Target, a MIP18 family-like domain-containing protein from Actinomycetota: MSQYDVDTALHDDEIPEADTPTGKVEDADTAAEAPRTRHPFEDLPLEADGMPASQDLFNGLRAVVDPEIGYNIVDLGLVYDVTKPEPGYVHVLMTLTTMGCPLTEVIHQQCSVILGAMPGVERVEVEFTFTPPWGPHAMADYVREELRAMGMNI

Starting design, a 77-residue helical minibinder: SELFELMLYIFGWYFVGDQKAFLETLDFLLRYARRRGDRELQRQTREMKRVYQRNPDRSLHPFQRFFEFLFEEIARQ

Folding the sequences together gives this model.
Amino acid sequence: MSQYDVDTALHDDEIPEADTPTGKVEDADTAAEAPRTRHPFEDLPLEADGMPASQDLFNGLRAVVDPEIGYNIVDLGLVYDVTKPEPGYVHVLMTLTTMGCPLTEVIHQQCSVILGAMPGVERVEVEFTFTPPWGPHAMADYVREELRAMGMNI
Amino acid sequence: SELFELMLYIFGWYFVGDQKAFLETLDFLLRYARRRGDRELQRQTREMKRVYQRNPDRSLHPFQRFFEFLFEEIARQ
């Protein structure tokens, strides 16, 4: 059991029956409505400016998905840089796969929500640029391989 | 809003990889959805929970789609 995962993903399909009501005893669940006793980022290392390192901010952008392609903007190679130009302020330099994409406002909003959830971040600015030009070579290897498997010539 | 705060906790626990806290926060979201009668949010959250419990290591793409759905749900409120 511990040497090789002899339990393939199929053994884990025994999904717990989570939607069985436990009656009125759900008072404990009500008392725990918000996990406010622990914050997800409380153990994240902070720099002297009270914010996470730029690399952790960069990595957090993996939660932001390009809705046309269905991969995150970091693994698509769209994020060129994340900097902290002044206290509380995060600047994201990124590109898009096509000019004039109507999704710039959506992506800006998602970046703002994700990074604004991190400690010390008060404002987020997203700057879109097409210099340097983006191409498929900027994608993470797994993204390109998956897109090729789906028939894309990249 | 309460949905917005739950969305941020869901992201945070996923990002740091705390499987128990992530699943517990999905359970909070299910209760929130039941209180509001939001059947689509219930369905989406159950599916995210099922996918994650089966294989957390293969959950990134499903999580990204789920998180995008949460953004849309907040915009409707």

The site on the target combined hydrophobic residues, including F41, A63, V65, V113, I114 and M118, with polar ones such as D56, R62 and Q110. It extended to a basic loop carrying R36, R38, H39 and P40. All structures and outcomes described here were computed, and none was confirmed by experiment. The starting design could not be placed on the target with confidence.

## Variant 1: Y52F

The Y52F variant was predicted to bind about as strongly as the starting design. The change removed a hydroxyl from an aromatic side chain in binder helix 3. Neither design had a reliable pose in which to compare contacts, and Y52 was retained.

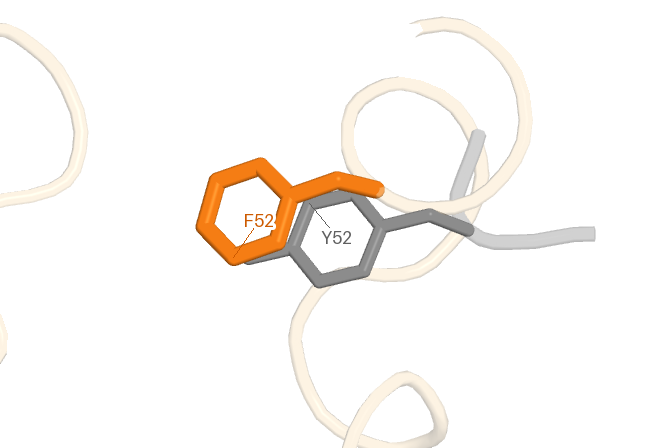
Y52F, with no target residue near enough to draw; close-ups show the old side chain in gray, the new one in orange and target residues in blue. In every panel, a dashed line is a polar contact in that particular model; the text goes by what most predictions agree on, which may be fewer bonds.

## Variant 2: L8F+F67D

When L8F+F67D was introduced into the starting design, predicted binding declined. The pair enlarged a hydrophobic residue in helix 1 and replaced a ring in helix 4 with a carboxylate. The pose remained uncertain, and the loss could not be assigned to either change. Neither was kept.

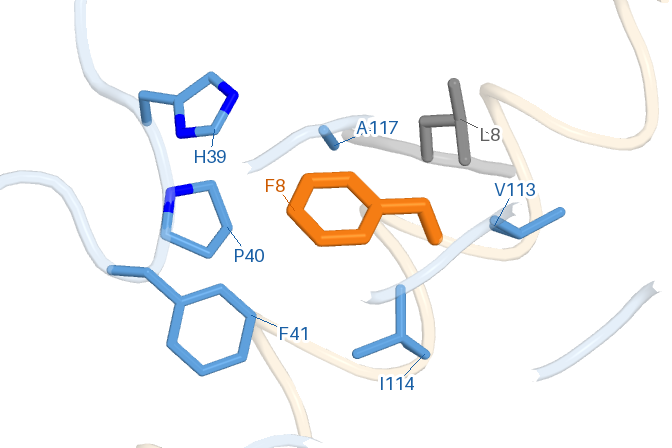
L8F with target H39, P40, F41, V113, I114 and A117.

## Variant 3: T25L

The T25L variant showed poorer predicted binding than the starting design. A small polar residue in helix 2 became larger and hydrophobic, but without a dependable pose, contacts could not explain the decline. The change was dropped.

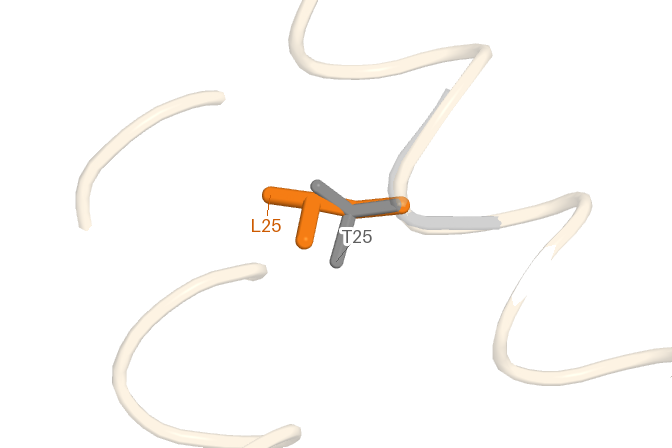
T25L, with the old binder laid onto the new pose and no target residue near enough to draw.

## Variant 4: F15L

The computed outcome of F15L was a loss of binding. Leucine kept this helix 1 position hydrophobic but offered less surface than the ring. That may have mattered, although neither design was placed reliably enough to tell. F15 was retained.

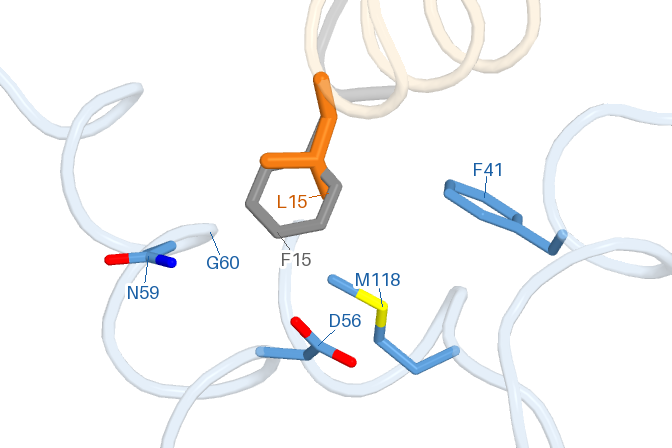
F15L with target F41, D56, N59, G60 and M118.

## Variant 5: E68Q

E68Q was highly favorable for predicted binding. The binder now adopted a defined pose, in which Q68 of helix 4 lay against target V65 and formed a hydrogen bond with target Q110. Glutamine is nearly the size of glutamate but is neutral and can donate hydrogen bonds, so it probably suited a partly hydrophobic spot where burying a charge would be costly. This variant became the best design so far.

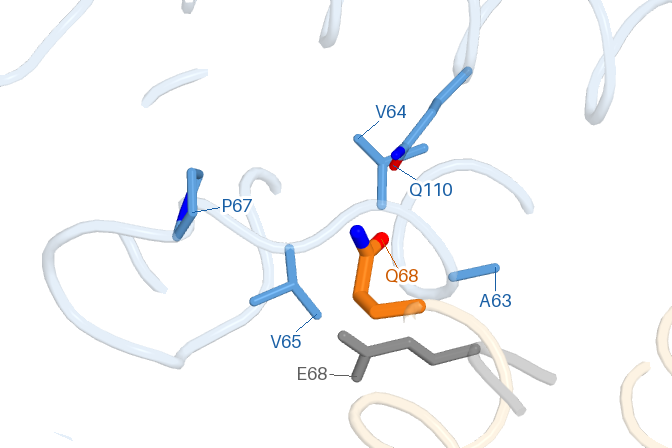
E68Q with target A63, V64, V65, P67 and Q110.

## Variant 6: F4M+T25E

When introduced into this binder, F4M+T25E improved predicted binding. In helix 1, M4 touched target V113 as F4 had. In helix 2, T25 had lacked a consistent partner, whereas E25 formed a salt bridge with target R36. As the pose shifted, binder E5 also paired with R36, binder L8 and Y9 met target A117 and R36, respectively, and binder F15 left target L44.

Charge complementarity around R36 was a plausible source of the gain, although the two changes were not tested separately. Both were carried forward.

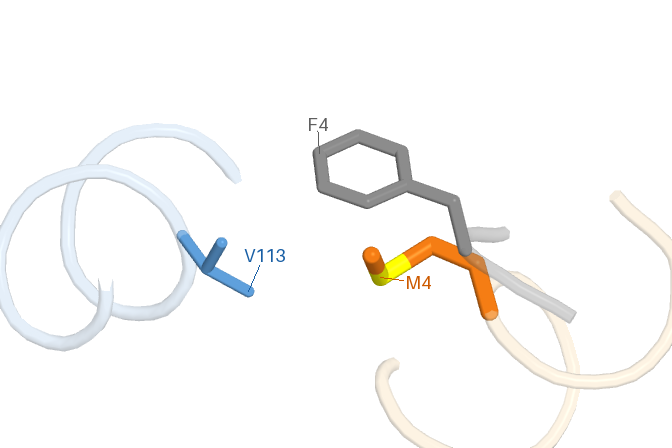
F4M with target V113.

## Variant 7: Y52F

Assessed again in this background, Y52F gave a variant predicted to bind about as strongly as the best design so far. Neither ring made a stable target contact from helix 3, which fitted the neutral result. Binder F15 regained target L44 as the pose moved, without evident benefit. Y52 stayed.

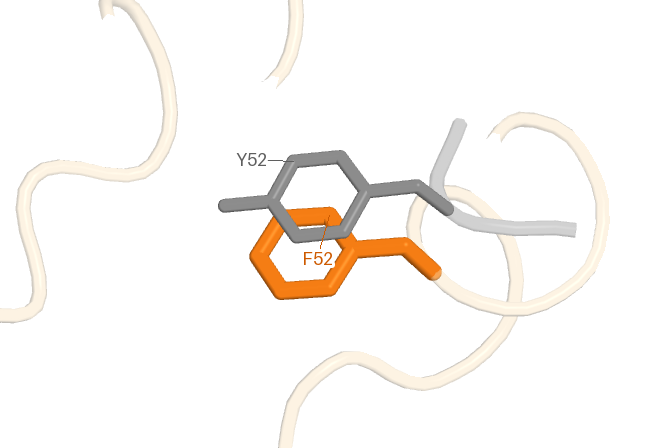
Y52F, with no target residue near enough to draw.

## Variant 8: L60V+F71W

When L60V+F71W was introduced into the best design so far, modelled binding held steady. In helix 4, V60 lost the marginal contact of L60 with target D75. W71 kept the packing of F71 against target Q110, V113 and I114, and added hydrogen bonds to Q110 and the backbone of target A63.

Elsewhere, binder L8 and Y9 gained hydrogen bonds to the basic loop, while binder F11 lost target I114 and M118, and binder W13 lost target R38. Gains and losses may have cancelled, and the pair was not kept.

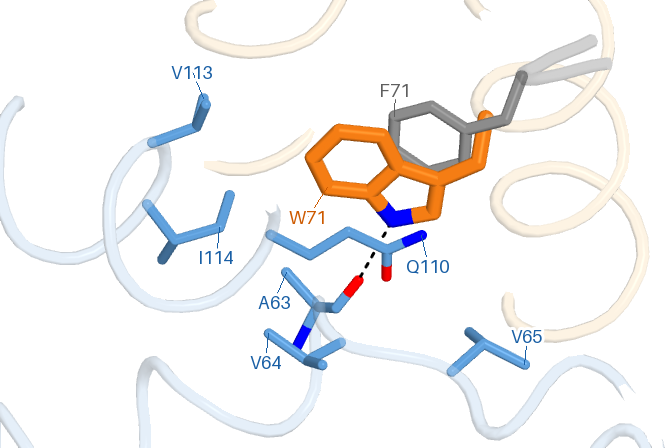
F71W with target A63, V64, V65, Q110, V113 and I114.

## Variant 9: Y9K

The Y9K variant showed essentially unchanged predicted binding. Y9 in helix 1 had rested against target R36, H39 and P40. Lysine instead put a positive charge near R36, and the salt bridge from binder E5 to that arginine disappeared. These apparently unfavorable differences did not explain the neutral result. Y9 was retained.

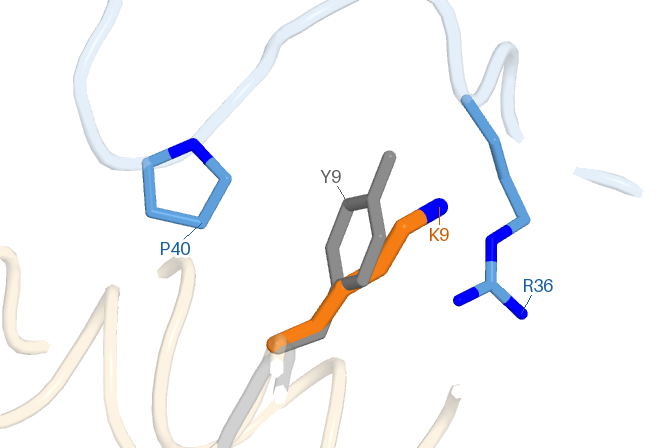
Y9K with target R36 and P40, the old binder laid onto the new pose.

## Variant 10: Q64S

The outcome of Q64S was a large gain in predicted binding. Q64 in helix 4 had hydrogen-bonded to the backbone of target R62 and touched target N72. Serine kept the bond and gave up N72, while the shifted pose brought binder L60 against target R62 and binder R65 against target G70. The shorter side chain may have let the helix settle more closely while still satisfying the target backbone. Q64S was carried forward.

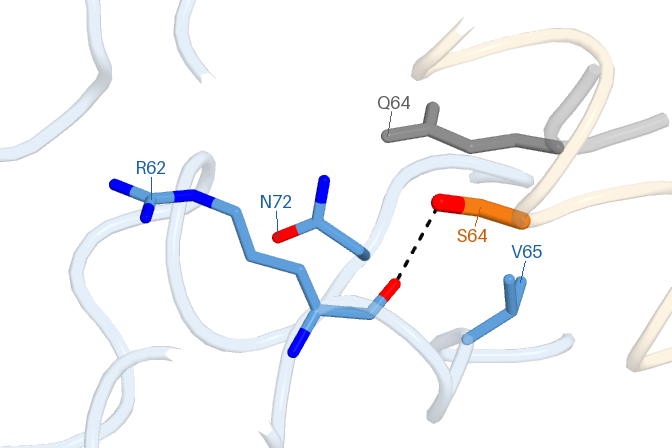
Q64S with target R62, V65 and N72.

## Variant 11: F15Y

F15Y was unfavorable for predicted binding. F15 in helix 1 had nestled among target F41, L44, D56, N59, G60 and M118. Tyrosine added a hydrogen bond to the D56 backbone but lost L44. Binder F11 also left target M118, and binder F28 and R31 left target A32. The new bond probably did not repay the cost of fitting a hydroxyl into this largely nonpolar pocket, and F15 stayed.

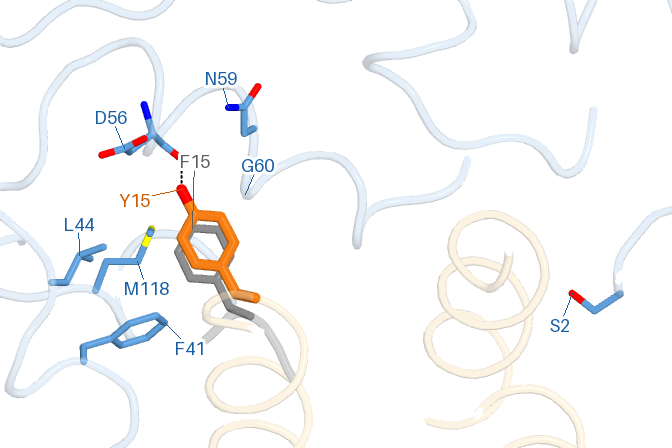
F15Y with target residues including F41, L44, D56, N59, G60 and M118.

## Variant 12: Y52L+S64Y

When introduced into this binder, Y52L+S64Y impaired predicted binding. Position 52 still had no consistent partner. Y64 lay against target V65, Y71 and N72 but lacked the serine's bond to the target R62 backbone, and binder L60, R65 and F67 lost target R62, G70 and I114, respectively. The bulky ring may have displaced helix 4, although an effect of Y52L could not be excluded. Both changes were dropped.

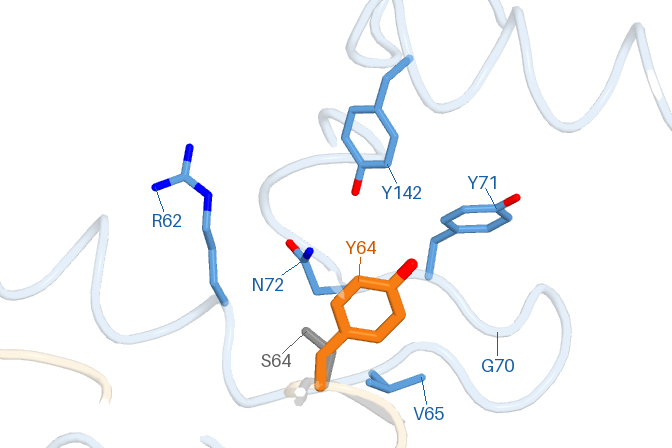
S64Y with target R62, V65, G70, Y71, N72 and Y142.

## Variant 13: W13L+H61F

The W13L+H61F variant was predicted to bind far less strongly than the best design so far. W13 in helix 1 had spanned target R38, H39 and P40, whereas leucine reached only P40. In helix 4, F61 kept the histidine's contact with target Y71 and added target G70. Binder E5, F11 and V16 lost target R36, M118 and F41, respectively. The losses suggested a loosened helix 1, but neither change was isolated, and neither was kept.

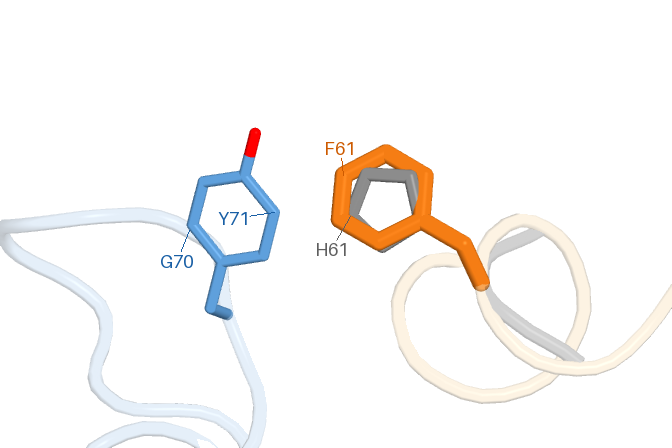
H61F with target G70 and Y71, the old binder laid onto the new pose.

## Variant 14: Q68R

When Q68R was introduced into the best design so far, computed binding declined. Arginine kept target V65 and reached target P67, packing against it and hydrogen-bonding to its backbone. Binder H61 gained target Y142, while binder F28 and R65 lost target A32 and G70. Because glutamine fared better than both glutamate and arginine, this spot appeared to prefer a neutral side chain. Q68 was retained.

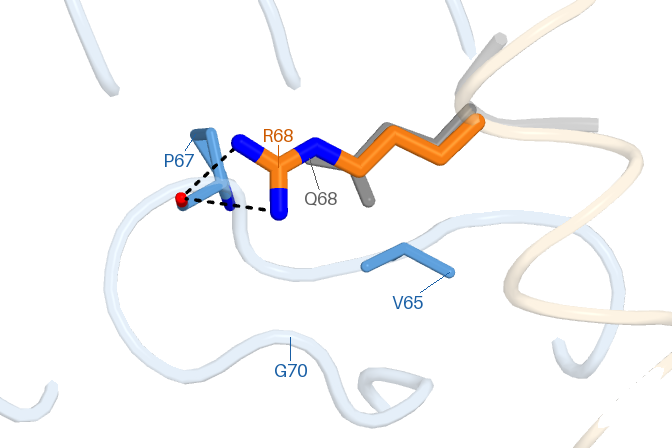
Q68R with target V65, P67 and G70.

## Variant 15: F71Y

The F71Y variant showed much poorer predicted binding. Binder F71 had covered target Q110, V113 and I114, but tyrosine kept only Q110, and binder R65 left target G70. The hydroxyl probably kept the ring from seating on the hydrophobic patch. Size alone seemed an unlikely cause, since tryptophan had been tolerated earlier alongside L60V. The change was dropped.

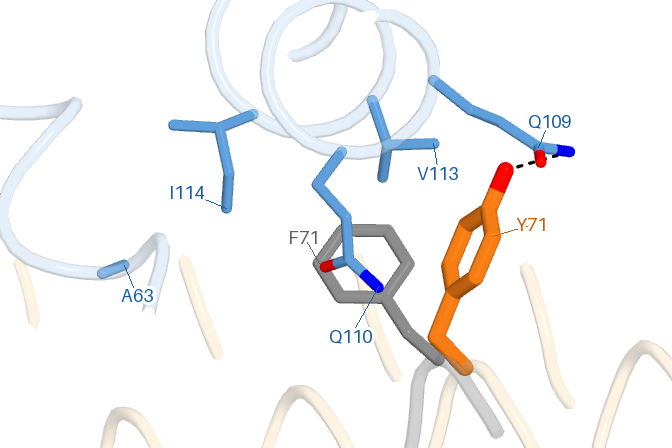
F71Y with target A63, Q109, Q110, V113 and I114.

## Variant 16: H61N+F67M

The outcome of H61N+F67M was no real change in predicted binding. In helix 4, N61 preserved the contact with target Y71, and M67 kept target A63 but lost target I114. Methionine may have supplied enough hydrophobic surface to stand in for the ring. Binder R65 again left target G70, suggesting that this contact was dispensable. The pair was not adopted.

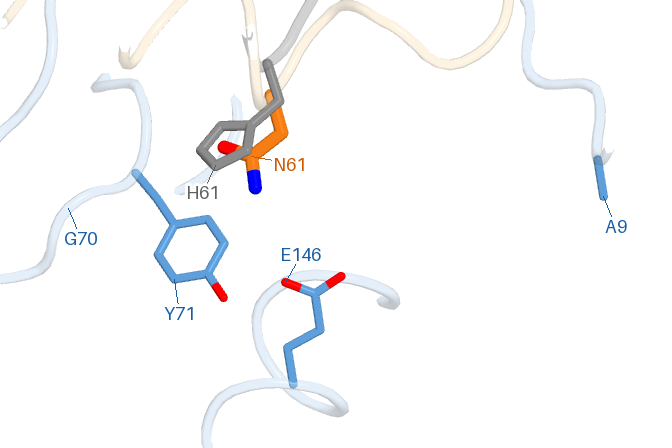
H61N with target A9, G70, Y71 and E146.

## Variant 17: R31N

R31N was about neutral for modelled binding. R31 in helix 2 had hydrogen-bonded to the backbone of target A28 and touched target A32. The shorter asparagine found no lasting partner, and binder F28 also lost A32. This part of the interface therefore seemed to contribute little. R31 stayed.

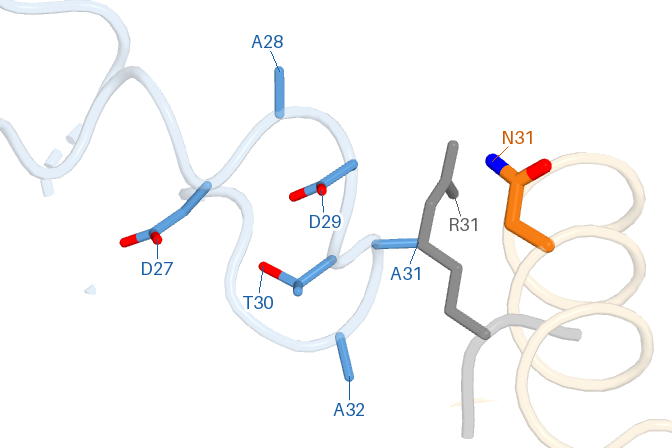
R31N with target residues D27 through A32.

## Variant 18: R50A+F71N

When introduced into this binder, R50A+F71N severely impaired predicted binding. Position 50 in helix 3 had no stable target contact in either form. N71 only grazed target Q110, losing target V113 and I114, and binder M4 also left V113. Loss of hydrophobic packing was the likely cause, in line with F71Y, although R50A could have contributed indirectly. Neither change was kept.

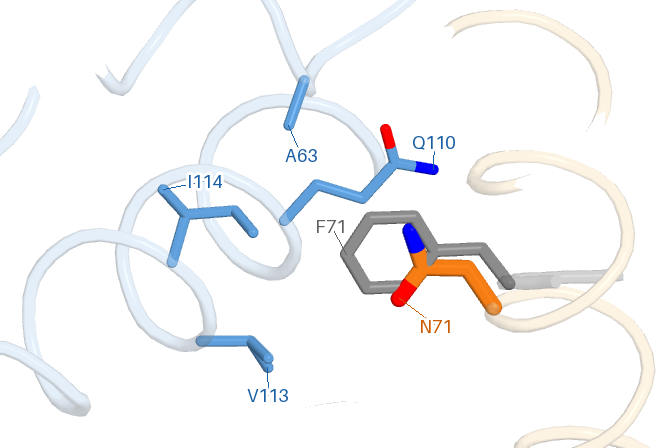
F71N with target A63, Q110, V113 and I114.

## Variant 19: H61P

The H61P variant was predicted to bind less strongly than the best design so far. Proline exchanged the contact with target Y71 for one with target Y142, and binder R65 lost target G70. Asparagine had been tolerated here alongside F67M, so the histidine ring itself seemed unnecessary. Proline, which lacks a backbone amide hydrogen and restricts the chain, may instead have disturbed the seating of helix 4. H61 was retained.

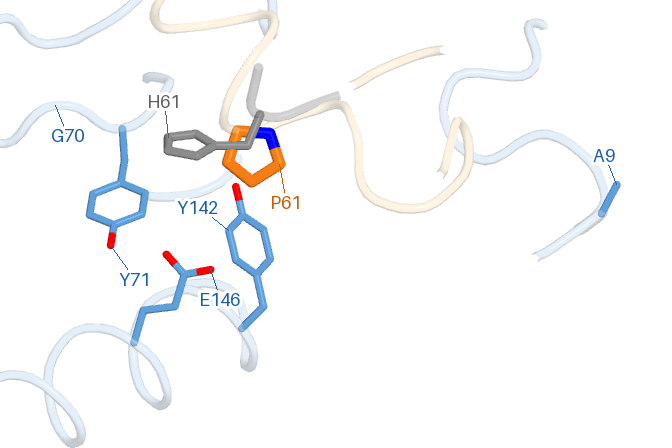
H61P with target A9, G70, Y71, Y142 and E146.

## The best design and the target's preferences

The best design overall was variant 10, which carried F4M+T25E+Q64S+E68Q and was predicted to bind far better than the starting design, through a confidently modelled interface.

Its sequence: SELMELMLYIFGWYFVGDQKAFLEELDFLLRYARRRGDRELQRQTREMKRVYQRNPDRSLHPFSRFFQFLFEEIARQ

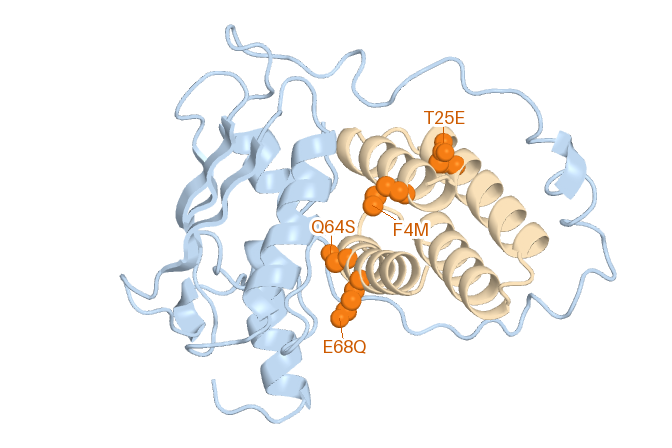
The whole final complex, with the target in pale blue, the binder in pale orange and the side chains that differ from the start as orange spheres.

The predictions favored an interface carried mainly by binder helices 1 and 4. On helix 4, they favored a hydrophobic aromatic residue at position 71 over target V113 and I114, neutral glutamine at 68 beside target V65, and a small hydrogen-bonding residue at 64 against the target R62 backbone. On helix 1, they favored phenylalanine at 15 in the pocket around target F41 and M118, which binder F11 also contacted.

Paired changes gave less direct support for tryptophan at binder position 13, across target R38 to P40, and for an acidic residue at position 25, facing target R36. Binder positions 9, 31 and 52 each tolerated a single change, as did 61 and 67 in the H61N+F67M pair.

The predictions argued against tyrosine or leucine at binder position 15, tyrosine at 71, either charge tried at 68, leucine at 25 and proline at 61. Bulk at 64 and a small polar residue at 71 were probably also unfavorable. An added hydrogen bond did not by itself ensure better predicted binding, and preserving the fit of the aromatic side chains appeared to matter more.